# Mutating a minibinder against a bacterial nucleotidyltransferase domain-containing protein

The target is a nucleotidyltransferase domain-containing protein from bacteria.

Target sequence: MSNALYQNSETYLKRLLKDRLPTGSRFFLFGSRAQGTAGFAADIDIGIWPQEPLNDTTLSDLQEIIEDSFVPYHVDLVDFSKISNHFKQQSLKKIIPWN

Starting binder: QDVDDLSEDELLEIFLRAAANIPDSFAASIDPDDPAALEALARAALAAPPNLDPPALRRMSRPAKRHYWRYRDYLRERRRRQ

Here is the predicted structure of the unmutated complex.
Amino acid sequence: MSNALYQNSETYLKRLLKDRLPTGSRFFLFGSRAQGTAGFAADIDIGIWPQEPLNDTTLSDLQEIIEDSFVPYHVDLVDFSKISNHFKQQSLKKIIPWN
Amino acid sequence: QDVDDLSEDELLEIFLRAAANIPDSFAASIDPDDPAALEALARAALAAPPNLDPPALRRMSRPAKRHYWRYRDYLRERRRRQ
């Protein structure tokens, strides 16, 4: 059975990120939902790779908007320009591009 | 079924099903740093009548989402320590 709440959440999040991230930013699903191992309540792990460094408040502003939304899942926004190469390489083995 | 036996998937499902039956003012009155109070809320959610709305229309208020996330984190820590 498809999970309509997750699908609606995913659609909302894609739109939010497209509207709020700087032009040229790449964003994608990673983690258990991208790997196909996620349970119903799994977190939504979203990778962001901007062309230029994000403003210091960009991710926290997005988190506030998401917390005020209908999305019930914990959403983890990760700036891939700022993480270790090892974590990056492991996470990028399986992703689903959102743009 | 006891809250101690709930999977994380089941926990989210009962909070979503119960959300319309738990007033926002009551949810806001629960201290999110008090595990006993969060557990009592989860037990009330488990016992609540099912919400018949379609799953896509079920919403939790921001305080209810915060309680669900805090109780989930508490259970994760407790189960890891046992």

Every structure and every effect on binding described here is a computer prediction, not a measurement.

## 1. Positions 21 and 56

With the starting binder as our baseline, what happens if we change its Asn21 to His and Ala56 to Glu?

Result: Predicted binding is stronger, and this mutant becomes the baseline. The contacts hardly explain why. Position 21 has no lasting target contact, while loop position 56 goes from grazing target Ala4 and Asn8 to grazing Leu5 and Asn8.

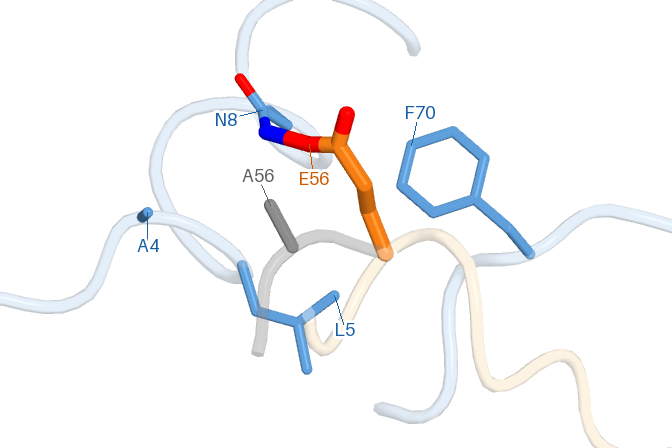
Ala56 to Glu, with the old side chain gray, the new one orange, and target Ala4, Leu5, Asn8 and Phe70 blue. In every panel, a dashed line is a polar contact in that particular model; the description keeps to bonds found in a majority of the models.

## 2. Positions 59 and 62

What do you expect from Arg59 to Tyr and Arg62 to Tyr?

Result: Predicted binding weakens, so the baseline stays. Both residues at 59 rest against target Phe70. In helix 4, however, Arg62 forms salt bridges with target Glu64, Glu67 and Asp68, whereas neutral tyrosine only leans on Glu67. Losing that charge pairing is the likely cost.

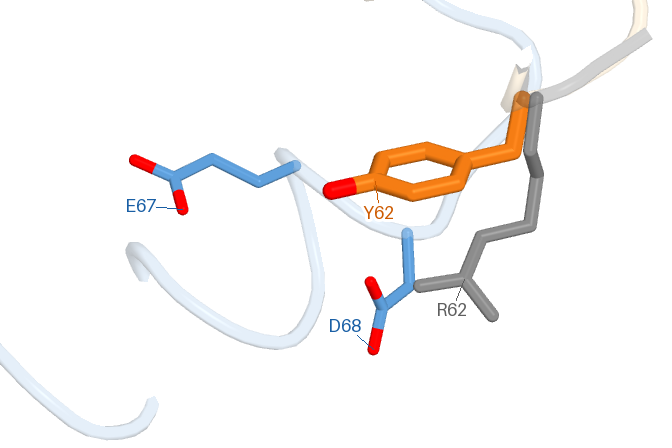
Arg62 to Tyr beside target Glu67 and Asp68, with the old binder overlaid on the new pose.

## 3. Positions 16, 56 and 62

How about Leu16 to Ala, Glu56 to Ala and Arg62 to Tyr?

Result: The mutant is dropped, with far weaker predicted binding. It cannot be placed reliably, so we reason from the baseline, where Leu16 in helix 1 contacts target Leu5, Phe40 and Pro72. Shrinking it probably compounds the loss of Arg62's salt bridges.

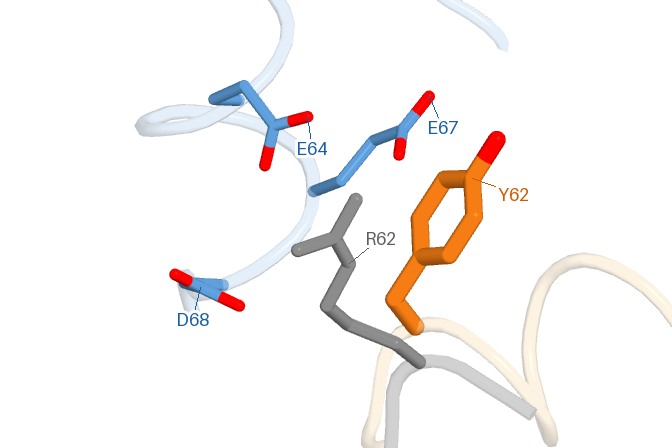
Arg62 to Tyr, overlaid on the baseline pose, with target Glu64, Glu67 and Asp68.

## 4. Positions 12 and 69

What follows from Leu12 to Ile and Trp69 to Val?

Result: Predicted binding is much weaker, and no dependable pose emerges. In the baseline, which we keep, Leu12 nestles against target Phe40, Ala41 and Tyr73. Binder Trp69 covers target Glu67, Tyr73 and His74 and hydrogen-bonds to Pro72's backbone. Valine lacks tryptophan's broad ring and side-chain donor, though isoleucine's different branching may also matter.

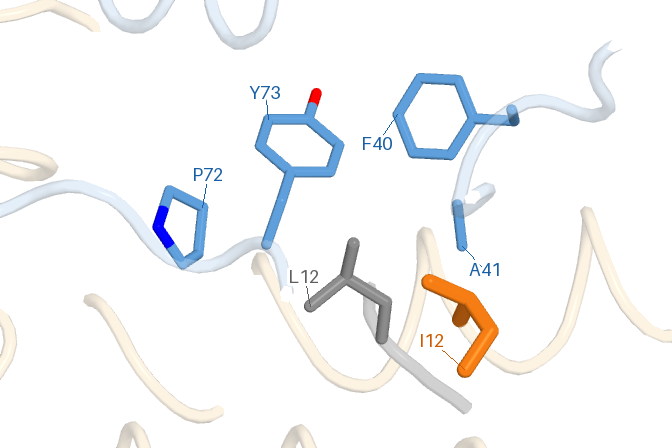
Leu12 to Ile among target Phe40, Ala41, Pro72 and Tyr73.

## 5. Positions 13, 56 and 72

Where do Glu13 to Asn, Glu56 to Asp and Arg72 to His take us?

Result: They give far weaker predicted binding and an uncertain pose, so none stays. Both binder glutamates only skim the target, but Arg72 in helix 4 pairs with target Asp43. Histidine, shorter and mostly neutral, may fail to sustain that salt bridge.

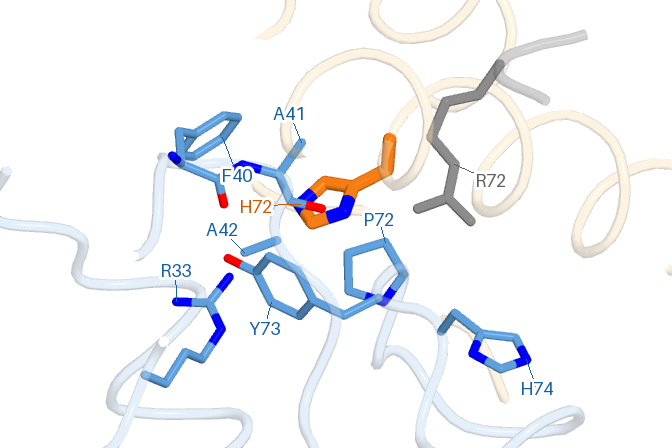
Arg72 to His, overlaid on the baseline pose, with target Arg33, Phe40, Ala41, Ala42, Pro72, Tyr73 and His74.

## 6. Positions 13 and 64

What if we combine Glu13 to Val with Ala64 to Leu?

Result: Predicted binding strengthens, and both mutations carry forward. Val13 settles against target Phe40, which glutamate only brushed, and a nonpolar side chain plausibly suits that ring better. Position 64 makes no stable target contact, yet neighboring Lys65 gains contact with target Pro72, so either mutation could contribute.

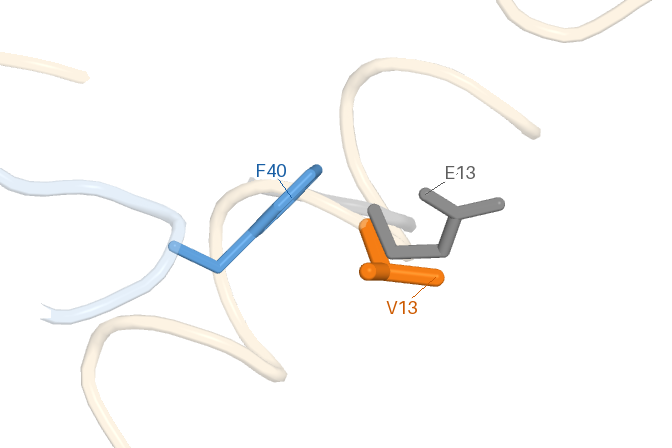
Glu13 to Val beside target Phe40.

## 7. Positions 27 and 74

How does the binder respond to Ala27 to Val in helix 2 and Tyr74 to Glu in helix 4?

Result: Stronger predicted binding makes this the new baseline. Neither position steadily touches the target, before or after, so the contacts leave the gain unexplained.

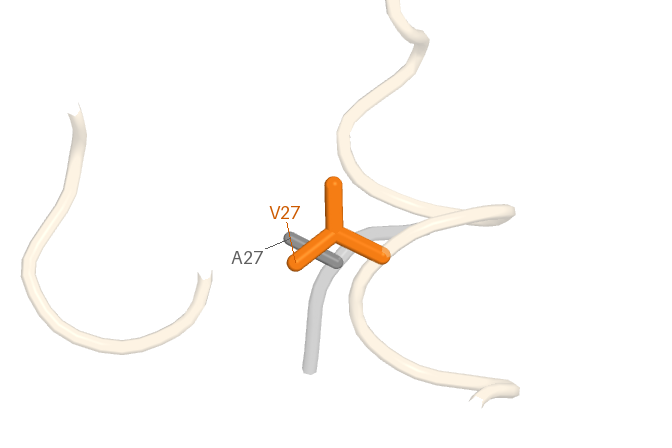
Ala27 to Val, with no target residue close enough to draw.

## 8. Positions 59, 62 and 66

What is your guess for Arg59 to His, Arg62 to Glu and Arg66 to Lys?

Result: Predicted binding is far weaker, and the baseline stands. His59 retains contact with target Phe70, and Lys66 keeps a salt bridge to target Glu67. The likeliest culprit is Glu62, which replaces salt bridges with a repelling negative charge near target Glu67 and Asp68. Binder Asp9 also loses touch with target Gly39.

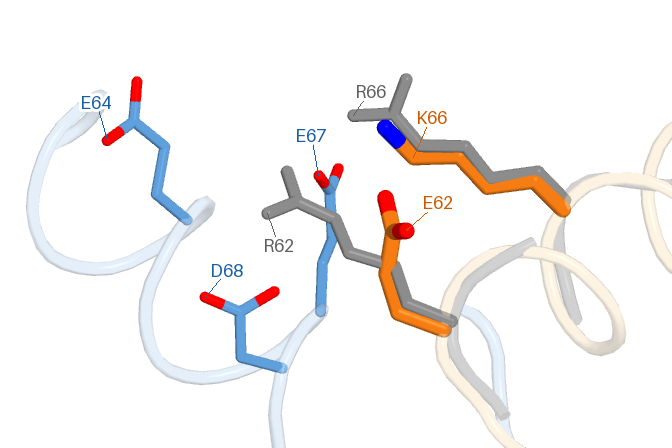
Arg62 to Glu and Arg66 to Lys, facing target Glu64, Glu67 and Asp68.

## 9. Positions 16 and 66

What comes of Leu16 to Ala with Arg66 to Ser?

Result: Predicted binding weakens sharply, and neither mutation is kept. The mutant's placement is uncertain, but these short side chains probably give up both Leu16's packing against target Phe40 and Arg66's salt bridge to target Glu67.

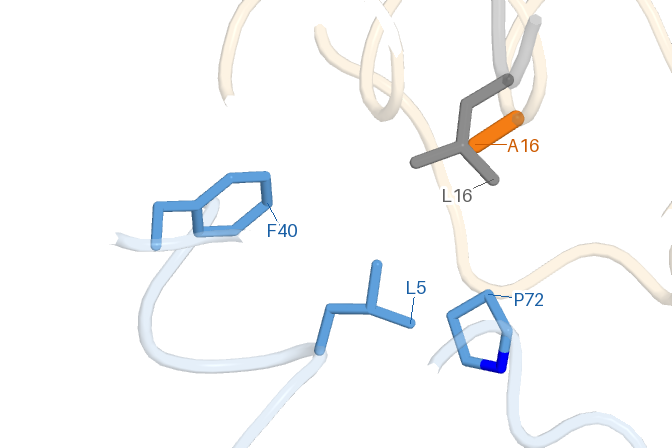
Leu16 to Ala near target Leu5, Phe40 and Pro72.

## 10. Positions 8, 58 and 59

How do Glu8 to Asp, Arg58 to His and Arg59 to Pro fare?

Result: Predicted binding is stronger, and all three join the baseline. Position 8 still grazes target Ala41, 58 has no steady partner, and 59 still meets target Phe70.

The differences lie elsewhere. Binder Pro55 now reaches target Leu5, and Glu56 hydrogen-bonds to target Asn8 and touches Phe70, although binder Asp9 leaves target Gly39. Proline restricts the backbone and may help position this loop, but its effect is not isolated.

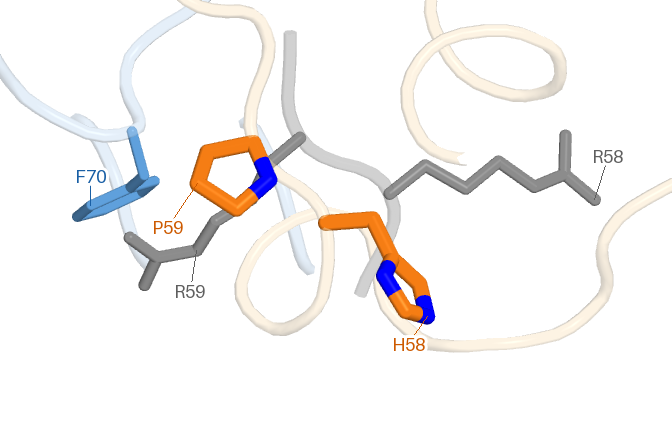
Arg59 to Pro and Arg58 to His, with target Phe70.

## 11. Positions 2 and 57

What happens with two loop mutations, Asp2 to Ser and Leu57 to Trp?

Result: Predicted binding is weaker, so we keep the baseline. Position 2 stays out of the interface. Unlike leucine, Trp57 lies against target Leu5 and Phe70, but binder Pro55 loses Leu5 and Glu56 loses Asn8 and Phe70. In this mutant, the new contacts may not repay the lost ones.

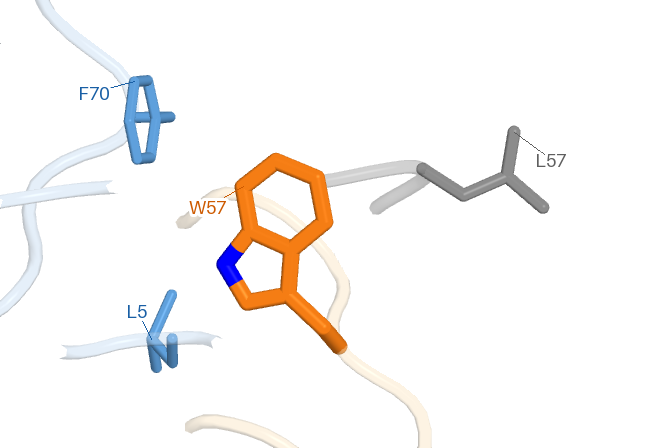
Leu57 to Trp beside target Leu5 and Phe70, with the old binder overlaid on the new pose.

## 12. Positions 9, 62 and 66

What about Asp9 to Ser, Arg62 to Glu and Arg66 to Gly?

Result: Much weaker predicted binding, without a reliable pose, rules this mutant out. In the baseline, Asp9 hydrogen-bonds to the backbone of target Phe40 and Ala41, while both arginines pair with the target's acidic helix. Both attachments are probably disturbed, and glycine may also loosen helix 4.

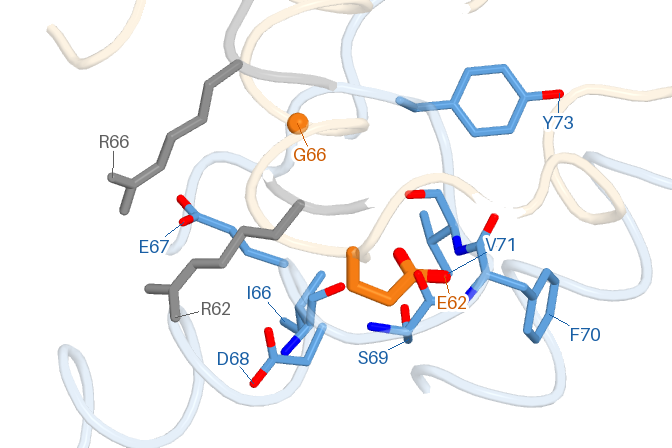
Arg62 to Glu and Arg66 to Gly, overlaid on the baseline pose, with target Ile66, Glu67, Asp68, Ser69, Phe70, Val71 and Tyr73.

## 13. Positions 56, 59 and 62

What do Glu56 to Ile, Pro59 to Ile and Arg62 to Met do together?

Result: They leave predicted binding far weaker and are discarded. Met62 touches target Asp68 but cannot form salt bridges. Ile56 loses target Asn8 and Phe70, while Ile59 keeps Phe70. Binder Pro55 and Met60 also lose packing, though Lys65 gains some. Lost polar interactions and a shifted loop may both contribute.

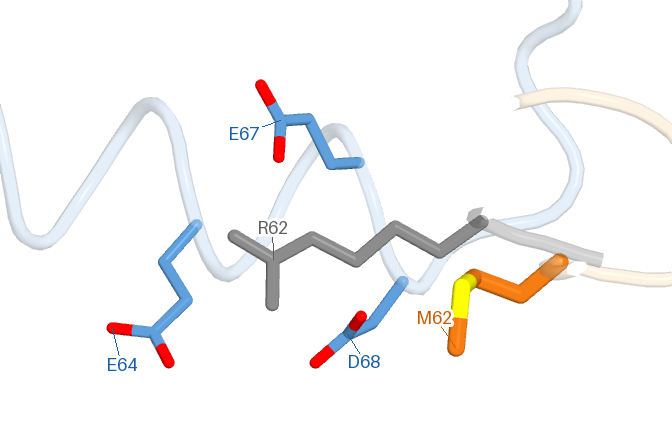
Arg62 to Met beside target Glu64, Glu67 and Asp68.

## 14. Positions 14 and 51

What would you predict for Ile14 to Val and Asn51 to Ala?

Result: Predicted binding is about the same, and the baseline stays. Neither position, one in helix 1 and one in a loop, consistently contacts the target with either side chain.

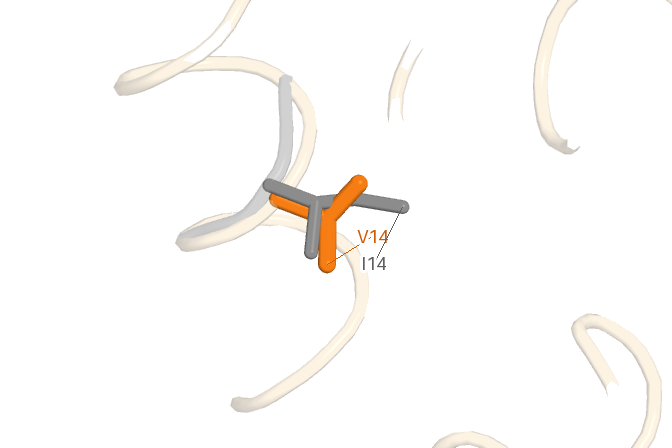
Ile14 to Val, with no target residue near enough to show.

## 15. Positions 34 and 44

And for Asp34 to Ser in a loop, with Ala44 to Glu in helix 3?

Result: Predicted binding barely moves, so neither is adopted. A charge disappears at one site and appears at another, but neither site has a steady target partner.

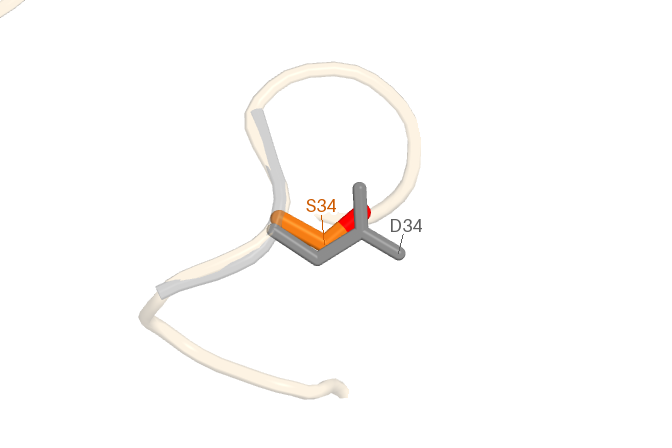
Asp34 to Ser, with no target residue within drawing range.

## 16. Positions 53 and 59

How does the loop take Asp53 to Pro and Pro59 to Arg?

Result: Predicted binding is weaker, and the baseline holds. Position 53 remains outside the interface. Arg59 keeps target Phe70, adds Ser69 and hydrogen-bonds to Asp68's backbone. Yet binder Leu16 loses target Phe40 and Pro72, and Pro55 loses target Leu5, which may outweigh the local gain.

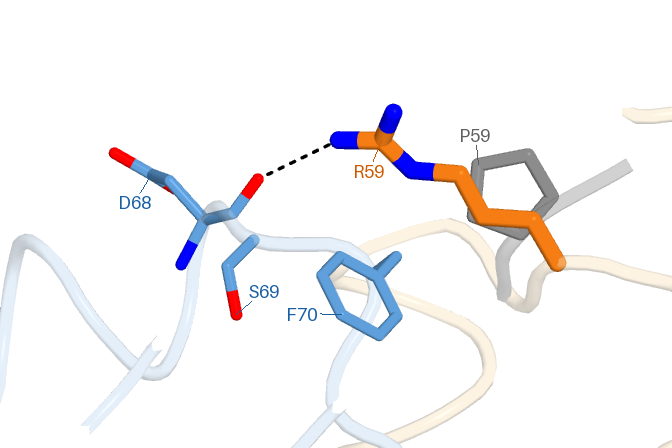
Pro59 to Arg beside target Asp68, Ser69 and Phe70.

## 17. Positions 51 and 57

What if Leu57 to Trp comes with Asn51 to Ala?

Result: Predicted binding is essentially unchanged, and neither mutation carries forward. Neither position engages the target steadily, so the tryptophan packing of mutant 11 does not recur.

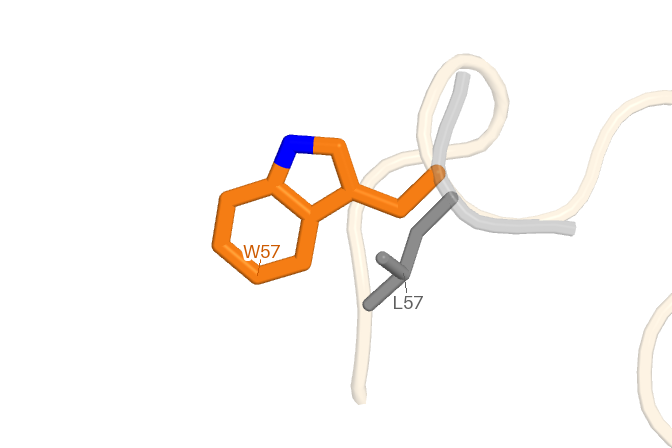
Leu57 to Trp, with no target residue close enough to appear.

## 18. Positions 49 and 57

And if Leu57 to Trp comes with Pro49 to Ala?

Result: Predicted binding again roughly matches the baseline, which stays. Position 49 has no regular target contact. Trp57 now meets target Leu5 and Phe40, while binder Leu16 loses Phe40, Pro55 loses Leu5, and Glu56 loses its hydrogen bond to Asn8. When this tryptophan reaches the target, it seems to displace other contacts.

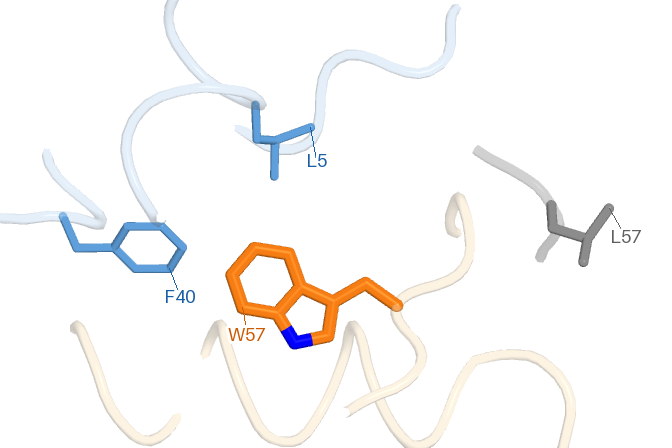
Leu57 to Trp beside target Leu5 and Phe40, with the old binder overlaid on the new pose.

## What does this target want?

The best design overall is mutant 10, with far stronger predicted binding than the start and a confidently modelled interface. It accumulates the mutations of mutants 1, 6, 7 and 10.

Final binder: QDVDDLSDDELLVIFLRAAAHIPDSFVASIDPDDPAALEALARAALAAPPNLDPPELHPMSRPLKRHYWRYRDELRERRRRQ

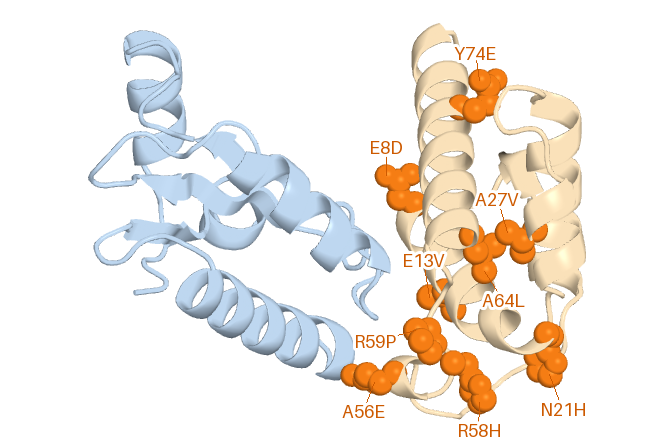
The final complex, with the target pale blue, the binder pale orange, and side chains that differ from the start as orange spheres.

No mutation is tested alone, so each preference is an inference. The predictions most consistently favor positive charge facing target Glu64, Glu67 and Asp68, supplied by binder Arg62 with support from Arg66. Also on helix 4, Lys65 hydrogen-bonds to the backbone of target Glu67, Ser69 and Val71, Trp69 provides a broad ring and a hydrogen bond, and Arg72 pairs with target Asp43.

On helix 1, they favor nonpolar Leu12, Val13 and Leu16 around target Phe40, with Asp9 accepting backbone hydrogen bonds. In the binder's loop, they favor Pro55, Pro59 and Met60 against target Leu5, Phe70 and Pro72, respectively, and polar Glu56 reaching target Asn8.

The predictions argue against neutralizing or reversing binder Arg62's charge, shrinking Leu16 or Trp69, and gaining loop contacts at the expense of existing ones.